# Designing a minibinder against a Phocaeicola rhomboid protease

The target is a rhomboid family intramembrane serine protease from Phocaeicola.

Target sequence: MKMRYSMGLYLCMTVLLPYHEFLSGSHWLYMFGHAGWLHYLLNGMAWAFLWKVITPARTLVAWIFAVGISFFIPSGSPVIGWSVIIYYYTGLCLSSMDGGRRNRLFAITALGFFLPHIAGGYHAAMLAAGWILRKLEVGWQRTLK

Starting binder: PYFDEFFDLLDRFADDVDRRAGSDPDSRARARIFRATLRMQMDLIRLLRELSEDGEADPDADD

Every structure and binding effect here comes from computation, not experiment.

## Variant 1

Problem: What does R39Q, in the binder's second helix, do?

Solution: The model finds it about as likely to bind as the starting design, which remains the running best. Neither arginine nor glutamine makes steady target contact here.

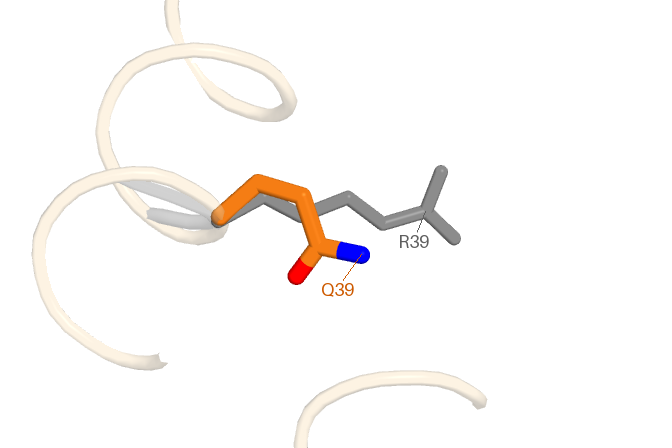
R39Q, with no target residue near enough to draw; close-ups show old side chains gray, new ones orange and target residues blue. Here and below, any dashes link polar atoms that lie close in one sampled model; the text goes by what most predictions agree on, which may be fewer bonds.

## Variant 2

Problem: How does E50R+E56Y+P59F, in the second helix and following loop, fare?

Solution: The predicted chance of binding holds level, so the running best stays. Arg50 trades salt bridges with target Arg101 and Arg104 for a like charge near Arg101. Tyr56 also abandons Arg101, but hydrogen-bonds to the backbone of target Phe49, while Phe59 reaches target Arg58, Leu92 and Cys93. The new contacts may offset the lost charge pairing.

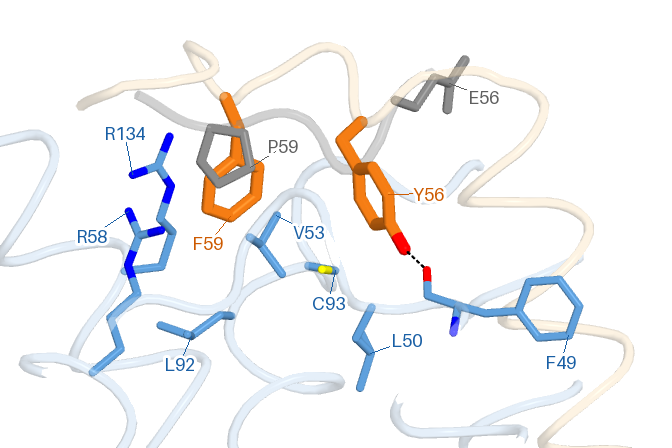
P59F and E56Y among target Phe49, Val53, Arg58, Leu92, Cys93 and Arg134.

## Variant 3

Problem: What follows from T37V+E56A, in the second helix and the loop?

Solution: Binding is about equally likely by the model, and neither change is kept. Val37 adds target Leu115 to threonine's contact with Ile118. Ala56 loses the salt bridge to target Arg101 and only grazes Ser96. Either the effects cancel or both are small.

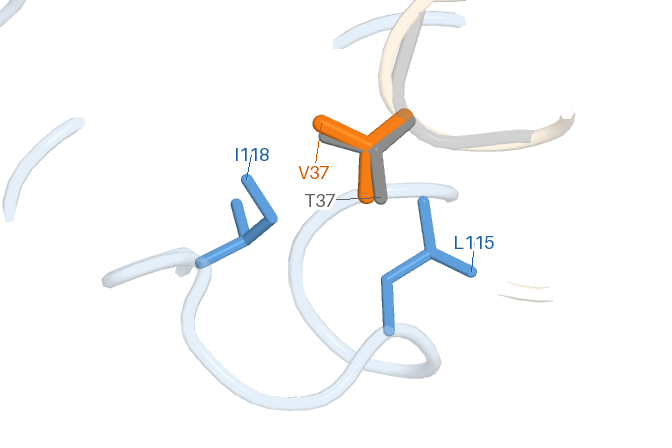
T37V beside target Leu115 and Ile118.

## Variant 4

Problem: Does P1S, at the binder's N-terminus, matter?

Solution: By the model, this variant is far more likely to bind, and it becomes the running best. Neither residue touches the target steadily, so the contacts do not explain the gain.

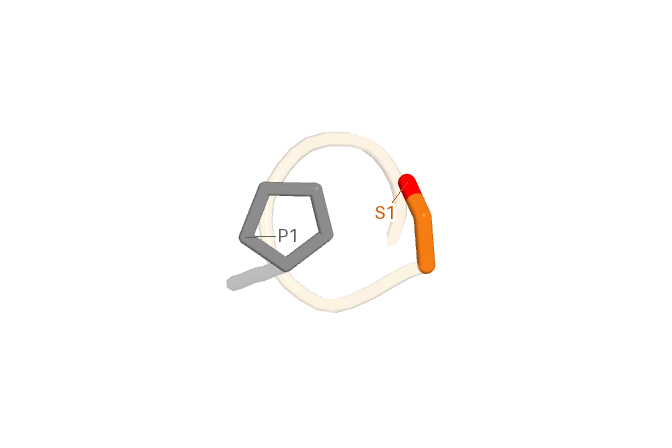
P1S, with the old binder laid onto the new pose and no target residue near enough to draw.

## Variant 5

Problem: What does T37E+Q41K+S52Y, all in the second helix, do?

Solution: It is more likely to bind, by the model, and all three changes carry forward. Glu37 keeps contact with target Ile118, adds Leu115, and hydrogen-bonds to both the side chain and backbone of His117. Lys41 lies against target Leu42, as glutamine did. Tyr52 extends serine's contact with target Phe49 to Trp51 and Lys52, hydrogen-bonding to Trp51. Longer side chains plausibly reach more partners, though no change can be credited alone.

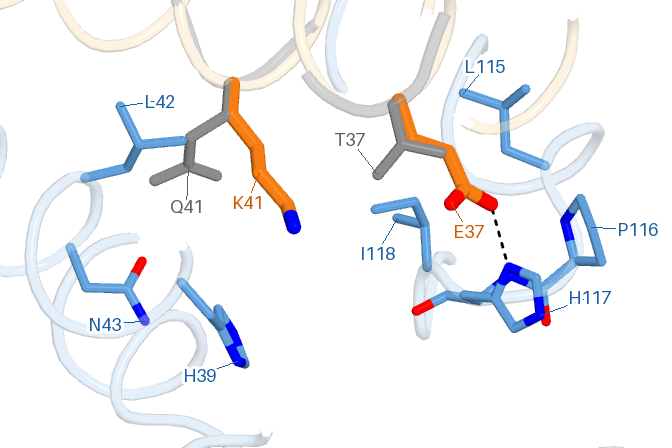
T37E and Q41K near target Leu42, Asn43, Leu115, His117 and Ile118.

## Variant 6

Problem: How does F34I+K41N+L44H+L47A, along the second helix, compare?

Solution: The model rates it less likely to bind, and it is dropped. Ile34 loses a faint contact with target Leu38, and Asn41 only brushes Leu42 and Ile118. Ala47 keeps target Leu105 but loses Met97 and Arg104. His44 retains target Tyr87, adds Leu105 and hydrogen-bonds to Thr90, yet brings a polar ring into largely nonpolar surroundings. Reduced hydrophobic packing is a plausible cause.

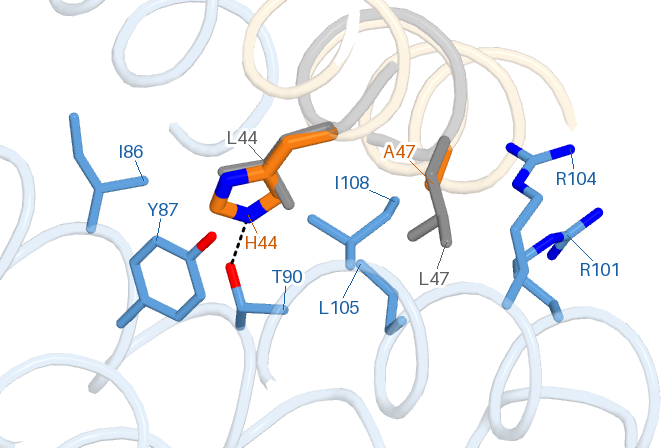
L44H and L47A facing target Tyr87, Thr90, Arg104 and Leu105.

## Variant 7

Problem: What comes of the loop changes E56D+P59T?

Solution: The modelled likelihood of binding hardly moves, leaving the running best in place. Glu56 has no steady contact in the running best's current pose, whereas Asp56 makes a backbone hydrogen bond to target Ser96. Thr59 gives up target Val53 for Ser96 and, like proline, hydrogen-bonds to Arg134. The loop seems to tolerate several arrangements.

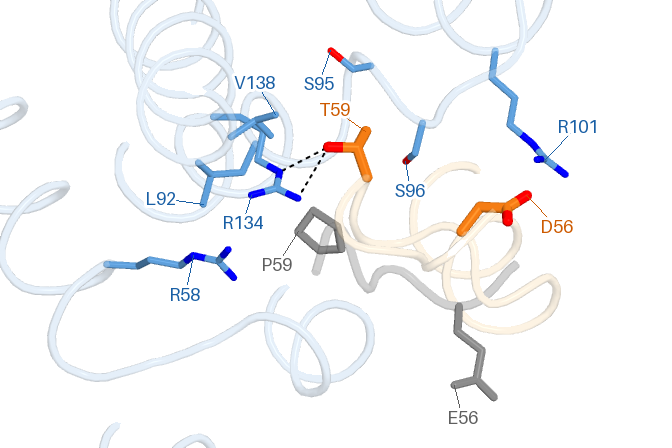
P59T and E56D near target Ser96, Arg101 and Arg134.

## Variant 8

Problem: What is the effect of F3R+D60N, in the first helix and the C-terminal loop?

Solution: Binding becomes less likely in the model, so both changes are discarded. Arg3 keeps target Phe49 but loses Met45, placing a charge at a nonpolar patch. Asn60 replaces salt bridges to target Arg58 and Arg134 with a hydrogen bond to Arg58, although it also removes a like charge near Glu137. Either loss could be responsible.

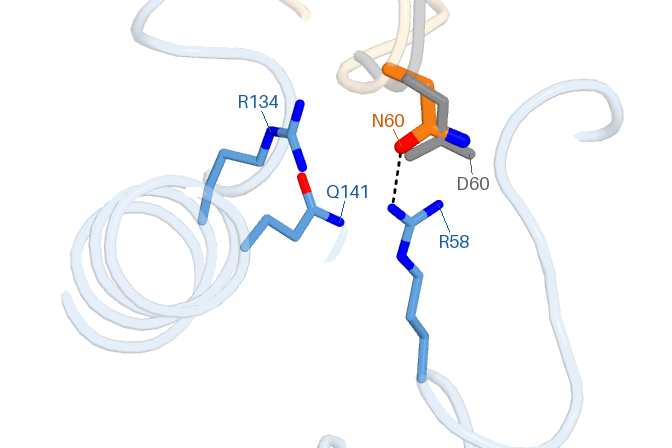
D60N with target Arg58, Arg134 and Gln141.

## Variant 9

Problem: What happens with M40N, in the second helix?

Solution: The model judges it no more or less likely to bind, and Met40 stays. Methionine spans target Ile108, Leu111, Leu115 and Ile118. Asparagine keeps Leu115 and hydrogen-bonds to the Ile108 backbone, while binder Lys41 gains a hydrogen bond to target Asn43. These polar contacts may compensate for the lost packing.

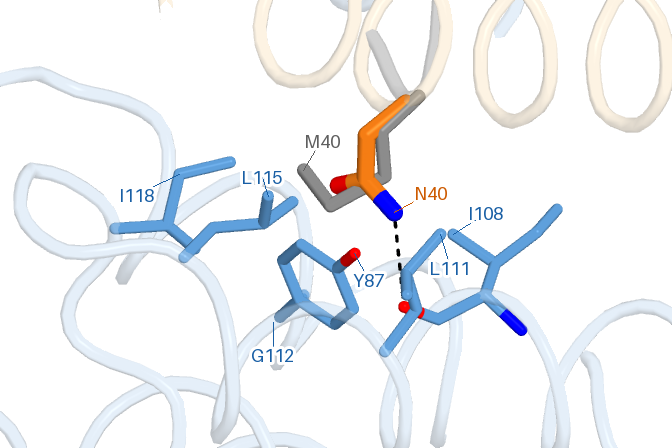
M40N among target Ile108, Leu111, Leu115 and Ile118.

## Variant 10

Problem: How does the loop change D58T fare?

Solution: It is about as likely to bind by the model, and is not adopted. Aspartate only skims target Val53, whereas threonine makes a backbone hydrogen bond to Ser96. Meanwhile, binder Asp60 loses its salt bridge to target Arg58, perhaps making an even trade.

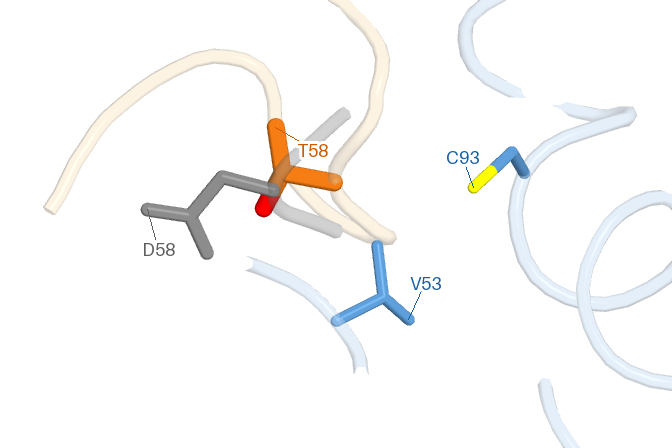
D58T near target Val53 and Cys93.

## Variant 11

Problem: What does F3M+L44F, one change in each helix, do?

Solution: The model makes this variant more likely to bind, and it takes over as the running best. Met3 preserves the contacts with target Met45 and Phe49. Where Leu44 meets only target Tyr87, Phe44 also reaches Ile86, Leu105 and Ile108, and binder Leu10 now meets target Leu38. A large nonpolar ring probably fills the space at position 44 better than leucine or histidine, though this change is not tested alone.

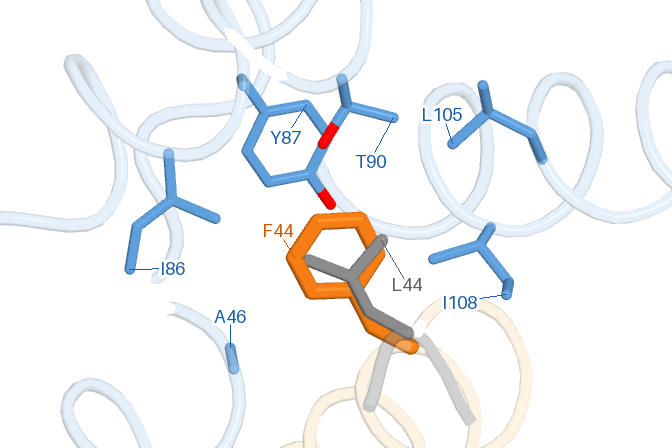
L44F among target Ile86, Tyr87, Leu105 and Ile108.

## Variant 12

Problem: How does F7M+D54S+E56K, spanning both helices and the loop, compare?

Solution: It is less likely to bind, by the model, and the running best stands. Met7 has only a slight hold on target Met45, where phenylalanine sits snugly. Asp54 and Glu56 both form salt bridges with target Arg101 in the running best, and both bridges go, as does the hydrogen bond from Glu56 to the backbone of target Asp98. Weaker packing, the combined loss of acids or the added positive charge could each contribute.

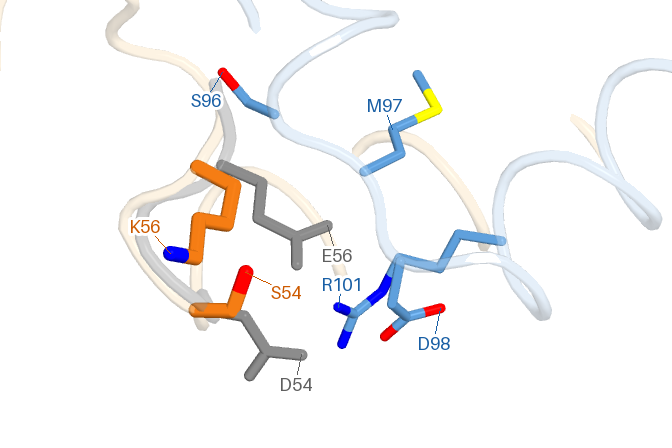
E56K and D54S beside target Ser96, Met97, Asp98 and Arg101.

## Variant 13

Problem: What follows from I33D+M40N, in the second helix?

Solution: Predicted binding is about as likely as before, so neither change is retained. Asp33 touches target Pro116 just as isoleucine does, suggesting that this contact need not be hydrophobic. Asn40 loses target Leu111, keeps Leu115 and Ile118, and hydrogen-bonds to the Ile108 backbone.

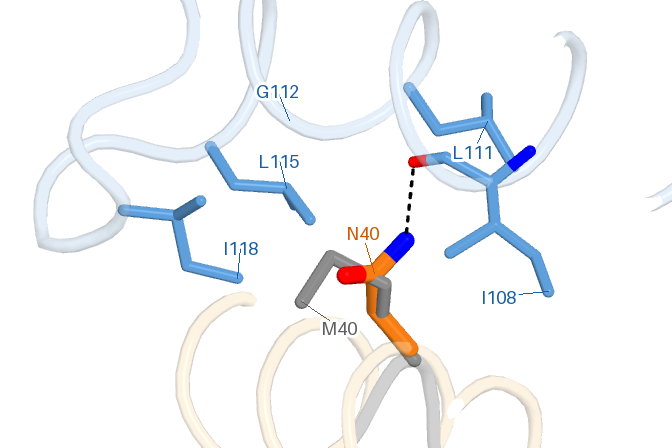
M40N near target Ile108, Leu111, Leu115 and Ile118.

## Variant 14

Problem: What does M40F+L48Q, also in the second helix, do?

Solution: The chance of binding stays much the same in the model, and the running best is unchanged. Phe40 adds target Gly112 to methionine's contacts. Gln48 keeps leucine's contacts with target Ala46, Phe49 and Leu50 and hydrogen-bonds to Thr90, which may make its polarity tolerable.

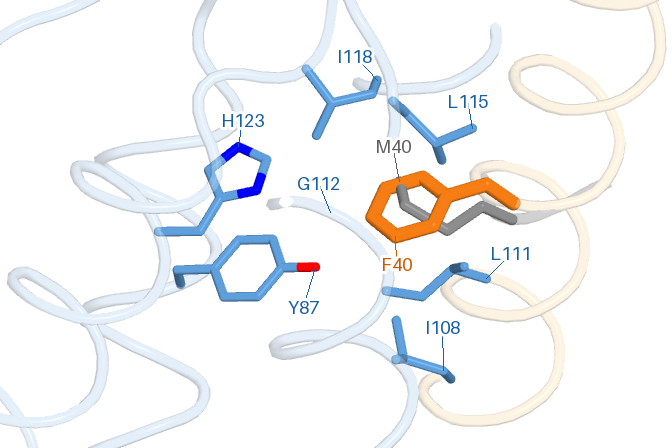
M40F among target Ile108, Leu111, Gly112, Leu115 and Ile118.

## Variant 15

Problem: How does M40N alone fare now that the binder carries Met3 and Phe44?

Solution: Again the model finds binding about equally likely, and Met40 remains. Asn40 exchanges some packing for the hydrogen bond to the backbone of target Ile108, and binder Lys41 again bonds to target Asn43. The exchange appears even in both backgrounds.

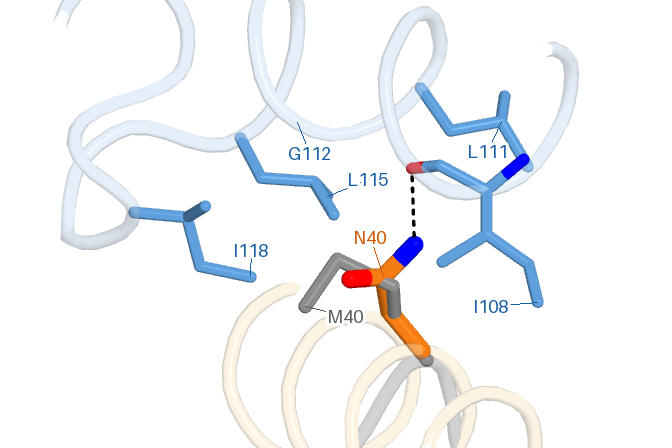
M40N beside target Ile108, Leu111, Leu115 and Ile118.

## Variant 16

Problem: What is the effect of F13L+L48M+D54T+D62Q, across both helices and the C-terminal loop?

Solution: This variant is more likely to bind, by the model, and becomes the running best. Position 13 makes no steady target contact before or after, and Gln62 gains only a glancing one with target Ser96. Met48 meets target Ala46, Phe49, Leu50 and Thr90, as leucine does. Thr54 gives up the salt bridge to target Arg101, so that bridge seems dispensable while Glu50 and Glu56 keep theirs. Binder Phe44 gains target Ala46 and binder Pro59 gains Cys93, but Tyr52 loses its hydrogen bond to target Trp51. The contacts offer no clear explanation for the improvement.

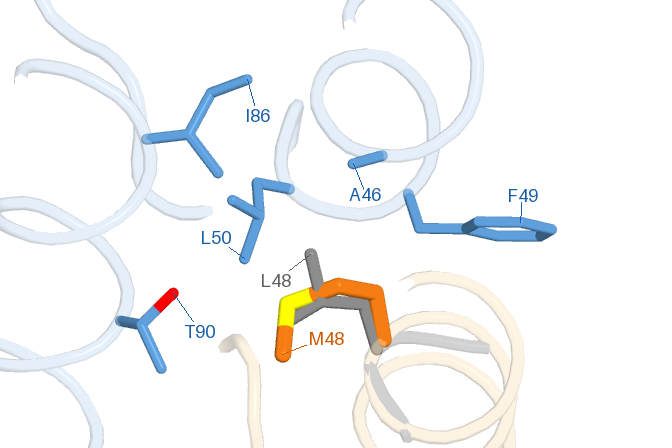
L48M among target Ala46, Phe49, Leu50 and Thr90.

## The best design and what the target wants

Variant 16 is the best overall, and by the model is far more likely to bind than the start. It carries P1S+F3M+F13L+T37E+Q41K+L44F+L48M+S52Y+D54T+D62Q.

Final binder: SYMDEFFDLLDRLADDVDRRAGSDPDSRARARIFRAELRMKMDFIRLMRELYETGEADPDAQD

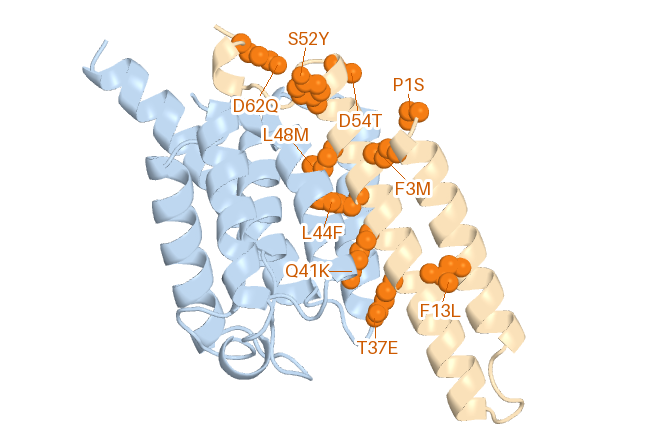
The final complex, with the target pale blue, the binder pale orange and side chains that differ from the start as orange spheres.

The predictions favor a largely nonpolar core on the binder's second helix: Phe44 against target Ile86, Tyr87, Leu105 and Ile108, flanked by Ile45, Leu47 and Met48. From the first helix, hydrophobic Met3, Phe6 and Phe7 cover target Met45. Around this core, the favored design has Glu37 hydrogen-bonding to target His117, Lys41 against Leu42, and aromatic Tyr52 beside Phe49 and Trp51. Its acidic Glu50, Glu56 and Asp60 pair with target arginines, though not every salt bridge appears necessary. Ser1 is strongly favored over proline for reasons the contacts do not reveal, while position 40 accepts methionine or asparagine.

The predictions argue against combinations that put a charge at binder position 3 while neutralizing Asp60, make position 44 polar while shrinking Leu47, or replace Phe7 while removing the acids at both 54 and 56. These cautions rest on grouped changes, so each single substitution's share remains uncertain.